Shaping a nanobody against a RelE family toxin

The nanobody covers a surface where helices meet strands on a RelE family toxin, from a type II toxin-antitoxin system of Mycobacteriales. This patch mixes lysines and arginines with exposed hydrophobic side chains. All structures and binding changes here are computed predictions, not measurements.

Target sequence: MGLAPDDPRYKIEYERSALAELKRVEPVSQRKAIADAIRDLRFEPRPDGCTKLSGRSGYRIRIGGYRVIYLIDDQADVVTVTMVGNRGAIYKRRN

Starting nanobody: DVQLQASGGGSVQAGGSLRLSCVASQNISGIPYMGWYRQVPGSQRERVALIVIEDPTYAGSVEGRFTISRDNAKNSIYLQMNNLKPEDSAVYYCRAEGRRDYWGQGTQVTVSS

Modelled complex:
Amino acid sequence: MGLAPDDPRYKIEYERSALAELKRVEPVSQRKAIADAIRDLRFEPRPDGCTKLSGRSGYRIRIGGYRVIYLIDDQADVVTVTMVGNRGAIYKRRN
Amino acid sequence: DVQLQASGGGSVQAGGSLRLSCVASQNISGIPYMGWYRQVPGSQRERVALIVIEDPTYAGSVEGRFTISRDNAKNSIYLQMNNLKPEDSAVYYCRAEGRRDYWGQGTQVTVSS
């Protein structure tokens, strides 16, 4: 993440559960990498490598062994993070 | 609507320390990104420090000298500034980034050589 402020279109918010999940990620370096990737969605919420979820609104991105599930509201200019977890945890909750 | 009130600025000799405070008008525990920016007249605001969730990050020019912290119980964030240099002179603004983007009014820091 650079030093200069910019003027992104979107704002980021977290559902309470997603915030709690992110806080539990270890080590700190992994947690920071995930949080930085989420914050970058402010500029481009559909980056290369994101996956649109099948049969519902929402998207997934991958950071190492972790997945982030989020919603995009293009009218309100808000990205809402709904889940953060490793591949196994995300699969279990989606089933 | 969140109002942010920044304070703690002042004049100090190079090598000195200051502690900035930013008090929010309401609960900040759910705001994911909070930070400090600074601006010299004629320049763009630059990020100094940012707390991402609970994890601080710093501009390279202040790393090791400045410490950002967050006290959700007091609805406050702080910037401890040590080993100040004349280049740190600026108006310092606190910022809260959530569903909306909120800025404090700024507090002047002046470091004399």

Numbering is sequential along each chain, not by an antibody scheme. Each candidate carries substitutions in the nanobody and is compared with the working design, the best so far.

The first candidate changes glycine 98 to histidine and aspartate 101 to isoleucine, and is predicted to bind worse than the starting design. In CDR3, Gly98 only grazes target Lys11 and Ile12, while Asp101 forms a salt bridge with Lys11. Removing that charge may be the cost, but the candidate has no reliable pose to show it.

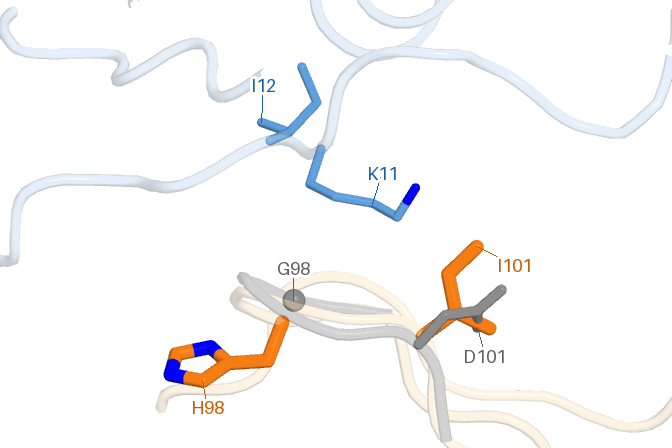
Glycine 98 to histidine and aspartate 101 to isoleucine, with old side chains gray, new ones orange, and target Lys11 and Ile12 blue. Only one of the repeated predictions is pictured each time, with dashes for its possible hydrogen bonds; the text goes by what most predictions agree on, which may be fewer bonds.

Changing tyrosine 33 to glutamate and isoleucine 53 to tyrosine sharply lowers predicted affinity. Tyr33 in CDR1 lies against target Ile12, Tyr14 and Arg39 and hydrogen bonds to Tyr14. Ile53 in CDR2 nestles among target Tyr14, Leu19, Leu22 and Lys23. The new contacts are uncertain, but either added charge or added bulk could disturb this packing.

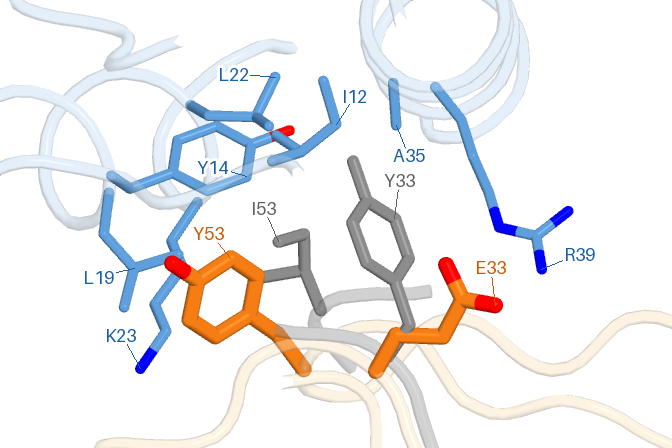
Tyrosine 33 to glutamate and isoleucine 53 to tyrosine, overlaid on the earlier pose near target Tyr14, Leu19 and Arg39.

Isoleucine 53 to valine with glycine 98 to aspartate registers as a predicted affinity gain. Val53 gives up target Tyr14 but keeps Leu19, Leu22 and Lys23. Asp98 hardly meets the toxin, though its charge may suit nearby target Lys11. Binder Glu97 trades its salt bridge with target Arg42 for one with Lys11, against which binder Asp101 now also packs. Neither substitution can be credited alone, and both enter the working design.

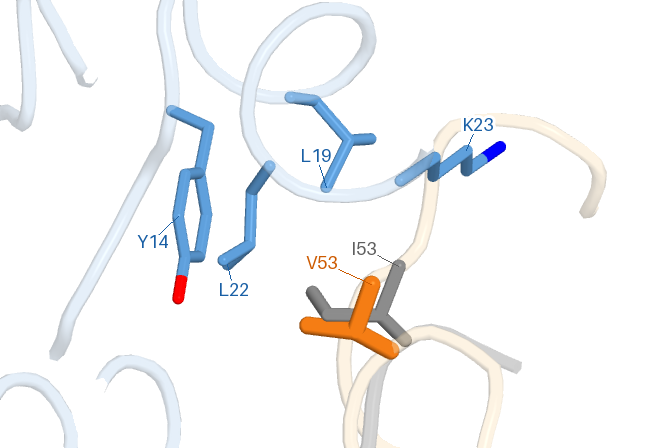
Isoleucine 53 to valine among target Tyr14, Leu19, Leu22 and Lys23.

Within CDR2, changing leucine 50 to aspartate greatly decreases modelled affinity. Leu50 only brushes target Arg39. An acid might seem a good partner for that arginine, yet no dependable pose emerges, and the contacts do not explain the loss.

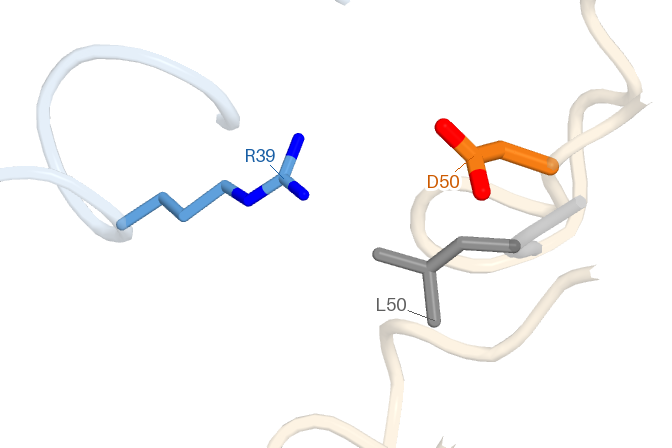
Leucine 50 to aspartate beside target Arg39.

Tyrosine 33 to isoleucine with arginine 99 to serine is expected to weaken the complex severely. Isoleucine lacks the ring and hydroxyl of Tyr33. In CDR3, Arg99 rests on target Glu13 and Val78 and pairs with the charge of Glu13, which serine cannot do. With the new pose unresolved, either loss could be responsible.

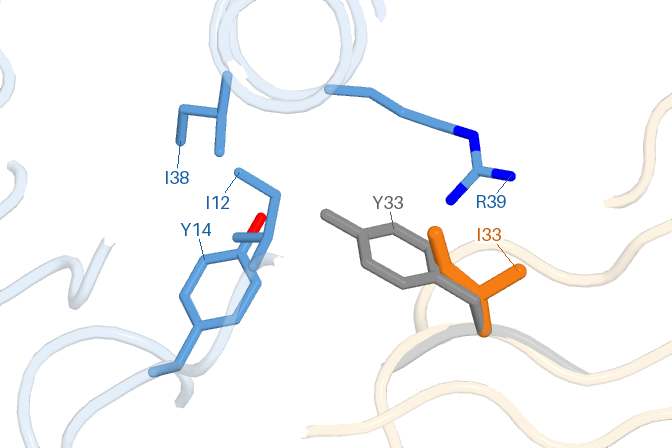
Tyrosine 33 to isoleucine, overlaid on the earlier pose near target Ile12, Tyr14 and Arg39.

With serine 29 to alanine and glutamate 97 to arginine, predicted binding goes down steeply. Ser29 in CDR1 scarcely reaches target Lys23, whereas Glu97 in CDR3 forms salt bridges with target Lys11 and Arg39. Charge repulsion seems the likelier cause, although the candidate cannot be placed with confidence.

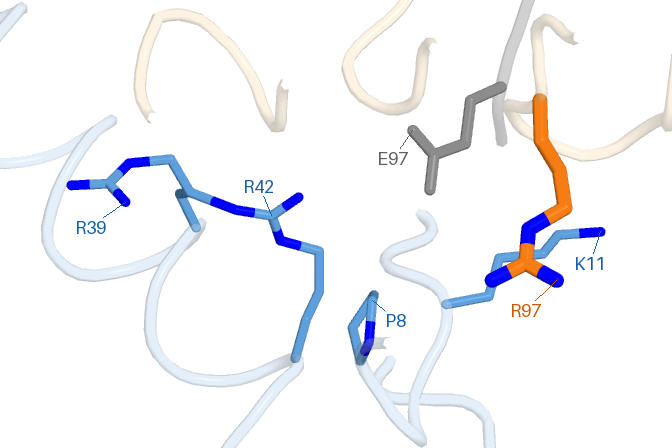
Glutamate 97 to arginine near target Lys11, Arg39 and Arg42.

The candidate combining tyrosine 33 to threonine and glutamate 54 to aspartate is predicted to perform far worse than the working design. Glu54 in CDR2 lies along target Lys23 and forms a salt bridge with it. Both replacements are shorter and may fail to reach their partners, but their placement is uncertain.

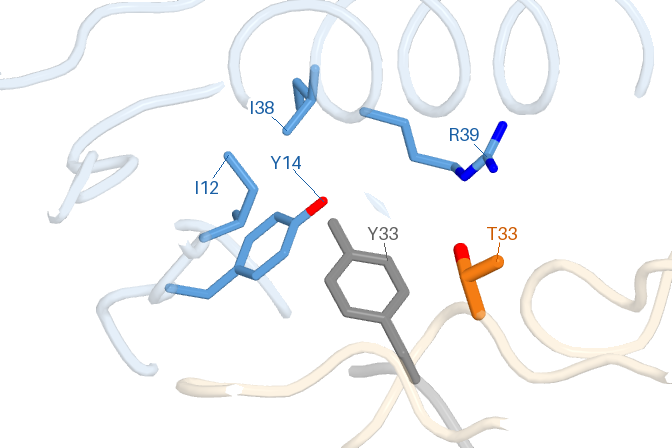
Tyrosine 33 to threonine near target Ile12, Tyr14 and Arg39.

Relative to the working design, leucine 50 to tryptophan greatly lowers computed affinity. No trustworthy pose results, and leucine's faint contact with target Arg39 explains little. Since a small acid and a large aromatic both fare badly, Leu50 may help support the nanobody's own binding surface.

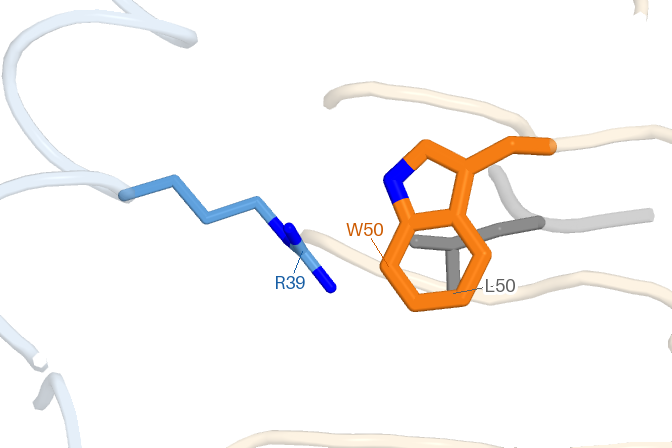
Leucine 50 to tryptophan beside target Arg39.

Tyrosine 33 to phenylalanine with glutamate 54 to aspartate registers as a large predicted affinity loss. Phenylalanine keeps the ring but lacks the hydroxyl, the likely hydrogen bonding partner of target Tyr14. The pose is unresolved and Glu54 is shortened too, so the hydroxyl cannot take the blame alone.

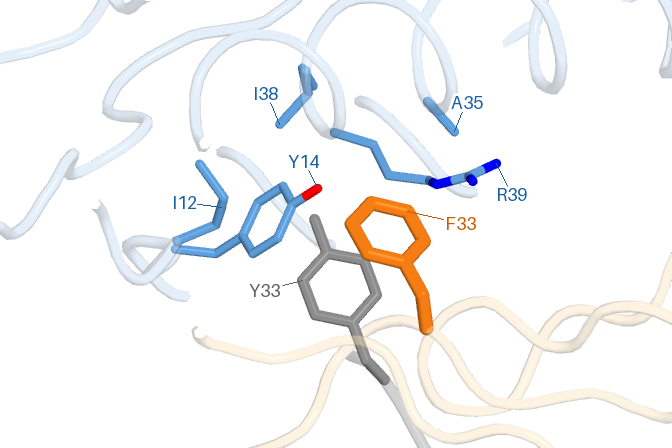
Tyrosine 33 to phenylalanine near target Ile12, Tyr14 and Arg39.

Within CDR1, changing tyrosine 33 to serine sharply decreases predicted affinity. No reliable pose remains, and this time the position is tested alone. Serine has a hydroxyl but is probably too short to reach target Tyr14 or fill the space by Ile12 and Arg39.

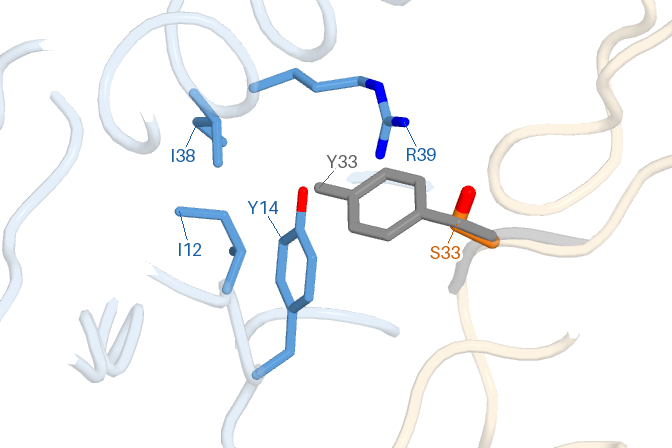
Tyrosine 33 to serine, overlaid on the earlier pose near target Ile12, Tyr14 and Arg39.

Glycine 30 to leucine is expected to strengthen the complex. Gly30 in CDR1 merely skims target Leu19, while Leu30 settles against target Arg16, whose hydrocarbon stem plausibly suits a nonpolar neighbor. Binder Tyr33 and Asp101 lose their packing against target Tyr14 and Lys11, respectively, but keep their polar bonds. Leu30 joins the working design.

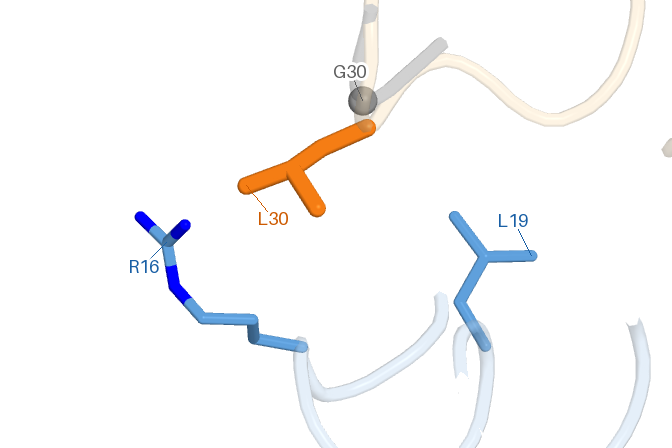
Glycine 30 to leucine beside target Arg16 and Leu19.

With glutamate 54 to aspartate alone, modelled binding falls steeply. Glu54 lies against target Lys23 and Arg31, with a salt bridge to Lys23, but Asp54 only grazes that lysine. The nanobody shifts, and its Glu97 trades target Lys11 for Arg42. Binder Tyr33 gains a hydrogen bond to the backbone of target Ala35, but framework Arg47 approaches the like charge of target Arg39. Lost reach may set off this rearrangement.

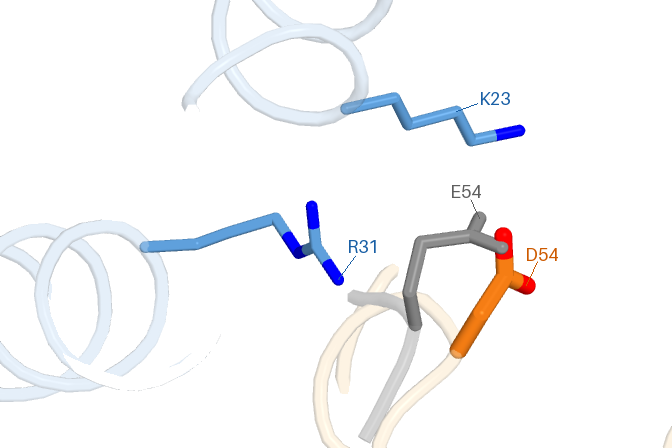
Glutamate 54 to aspartate beside target Lys23 and Arg31.

The candidate with aspartate 55 to valine and arginine 99 to isoleucine performs far worse in prediction than the working design. In CDR2, Val55 still touches target Lys32 and adds Val28, but loses the salt bridge to Arg31. Ile99 still touches target Glu13 and Val78, but cannot pair charges with Glu13. The pose shifts, and binder Leu30 and Tyr33 leave target Arg16 and Ile12, respectively. Either salt bridge may help hold the nanobody in place.

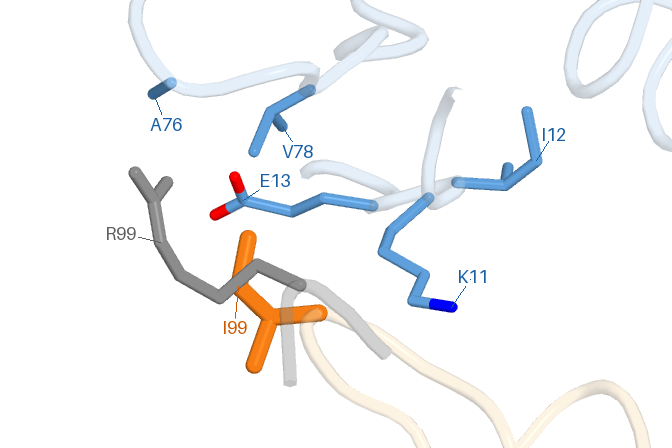
Arginine 99 to isoleucine near target Glu13 and Val78.

Compared with the working design, aspartate 55 to leucine greatly lowers predicted affinity. Leu55 rests against target Arg31 and Lys32, and binder Tyr33 regains its packing with target Tyr14, but the salt bridge to Arg31 is gone. Packing apparently cannot replace charge here.

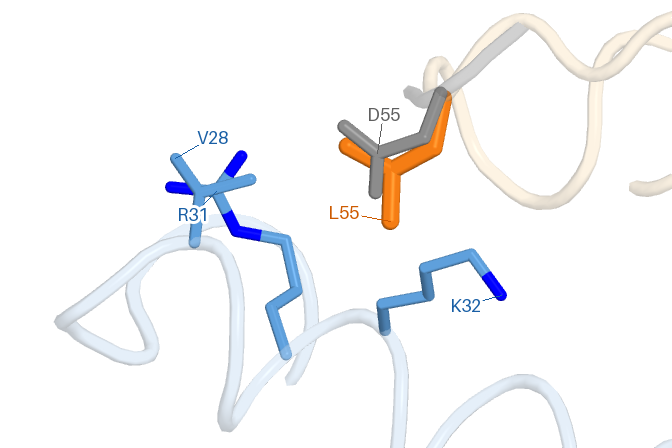
Aspartate 55 to leucine beside target Val28, Arg31 and Lys32.

Glutamate 54 to leucine registers as a predicted affinity gain. Leu54 keeps the packing against target Lys23 and Arg31 while giving up the salt bridge. Since aspartate keeps the charge and fares badly, what seems to matter is covering the stems of these basic residues. Leu54 enters the working design.

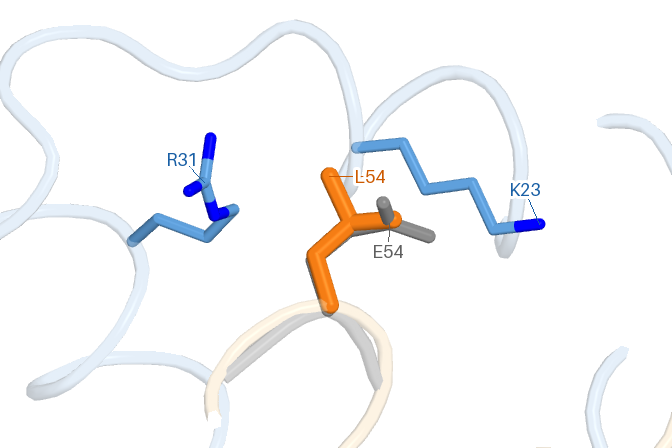
Glutamate 54 to leucine beside target Lys23 and Arg31.

Changing tyrosine 33 to glutamine greatly decreases computed affinity. Glutamine can form hydrogen bonds, but probably cannot replace the rigid ring lying against target Ile12 and Arg39. Its own contacts remain uncertain.

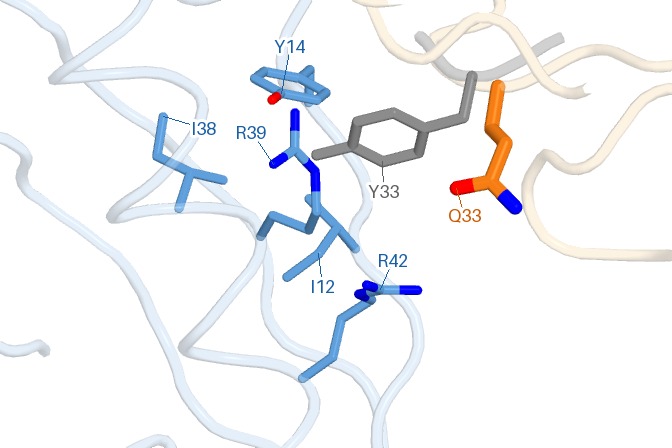
Tyrosine 33 to glutamine near target Ile12, Tyr14 and Arg39.

Glutamate 97 to arginine, now alone, is expected to weaken the complex severely. It replaces the acid bridging target Lys11 and Arg39 with a positive charge, where binder Arg95 already sits close to both. No convincing pose survives, consistent with repulsion.

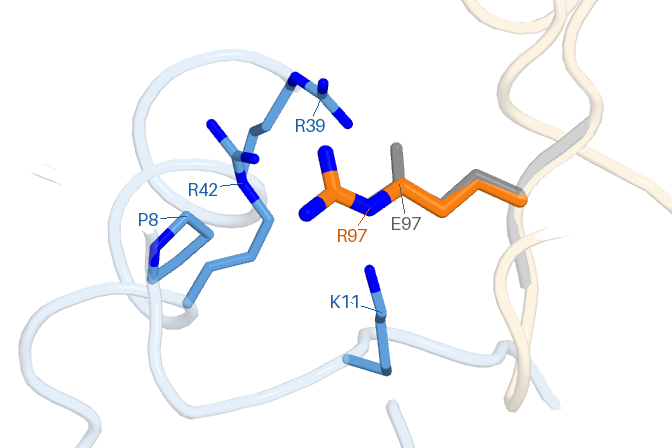
Glutamate 97 to arginine, overlaid on the earlier pose near target Lys11, Arg39 and Arg42.

With proline 32 to methionine, predicted binding drops sharply. Pro32 in CDR1 presses against target Tyr14, and its rigid ring may also position binder Tyr33. Flexible methionine could undo both roles, though no reliable pose confirms this.

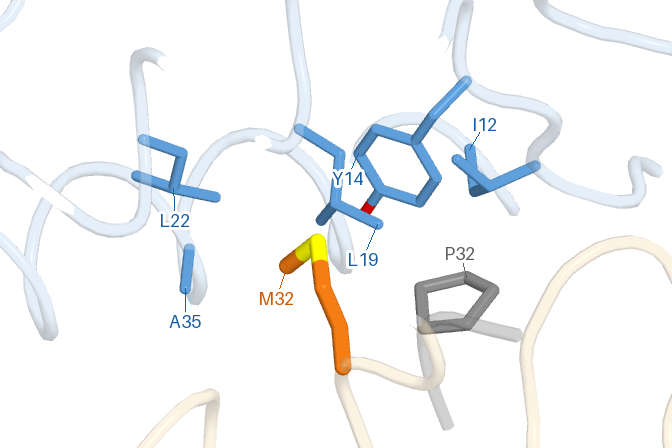
Proline 32 to methionine near target Tyr14, Leu19 and Leu22.

The best design overall carries glycine 30 to leucine, isoleucine 53 to valine, glutamate 54 to leucine and glycine 98 to aspartate. It is predicted to bind far better than the start, with a confidently modelled interface.

Final nanobody: DVQLQASGGGSVQAGGSLRLSCVASQNISLIPYMGWYRQVPGSQRERVALIVVLDPTYAGSVEGRFTISRDNAKNSIYLQMNNLKPEDSAVYYCRAEDRRDYWGQGTQVTVSS

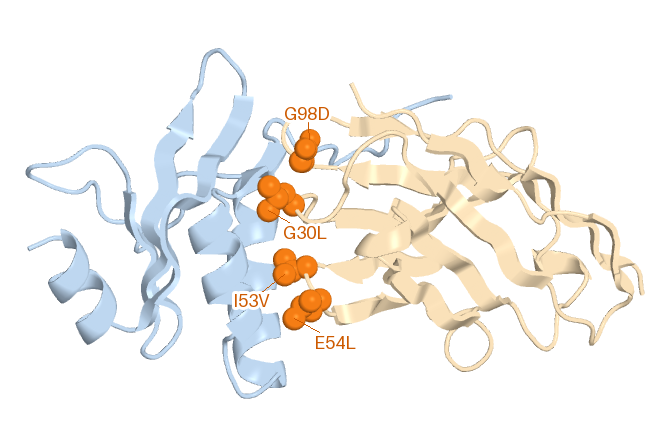
The final complex, with the target pale blue, the nanobody pale orange and side chains that differ from the start as orange spheres.

The predictions favor a binder that keeps Pro32 and Tyr33 beside target Tyr14, with aliphatic side chains around them: Leu30 on target Arg16, Val53 on the Leu19 and Leu22 patch, and Leu54 along Lys23 and Arg31. They also favor matched charges, with binder Asp55 facing target Arg31, Glu97 facing Lys11 and Arg39, and, on evidence from paired substitutions only, Asp101 facing Lys11 and Arg99 facing Glu13.

They argue against replacing binder Pro32 or Tyr33, putting aspartate or tryptophan at 50, shortening 54 to aspartate, making 55 hydrophobic or reversing the charge at 97. On this surface, a lysine or arginine can call for an acid at one binder position and a nonpolar side chain at the very next.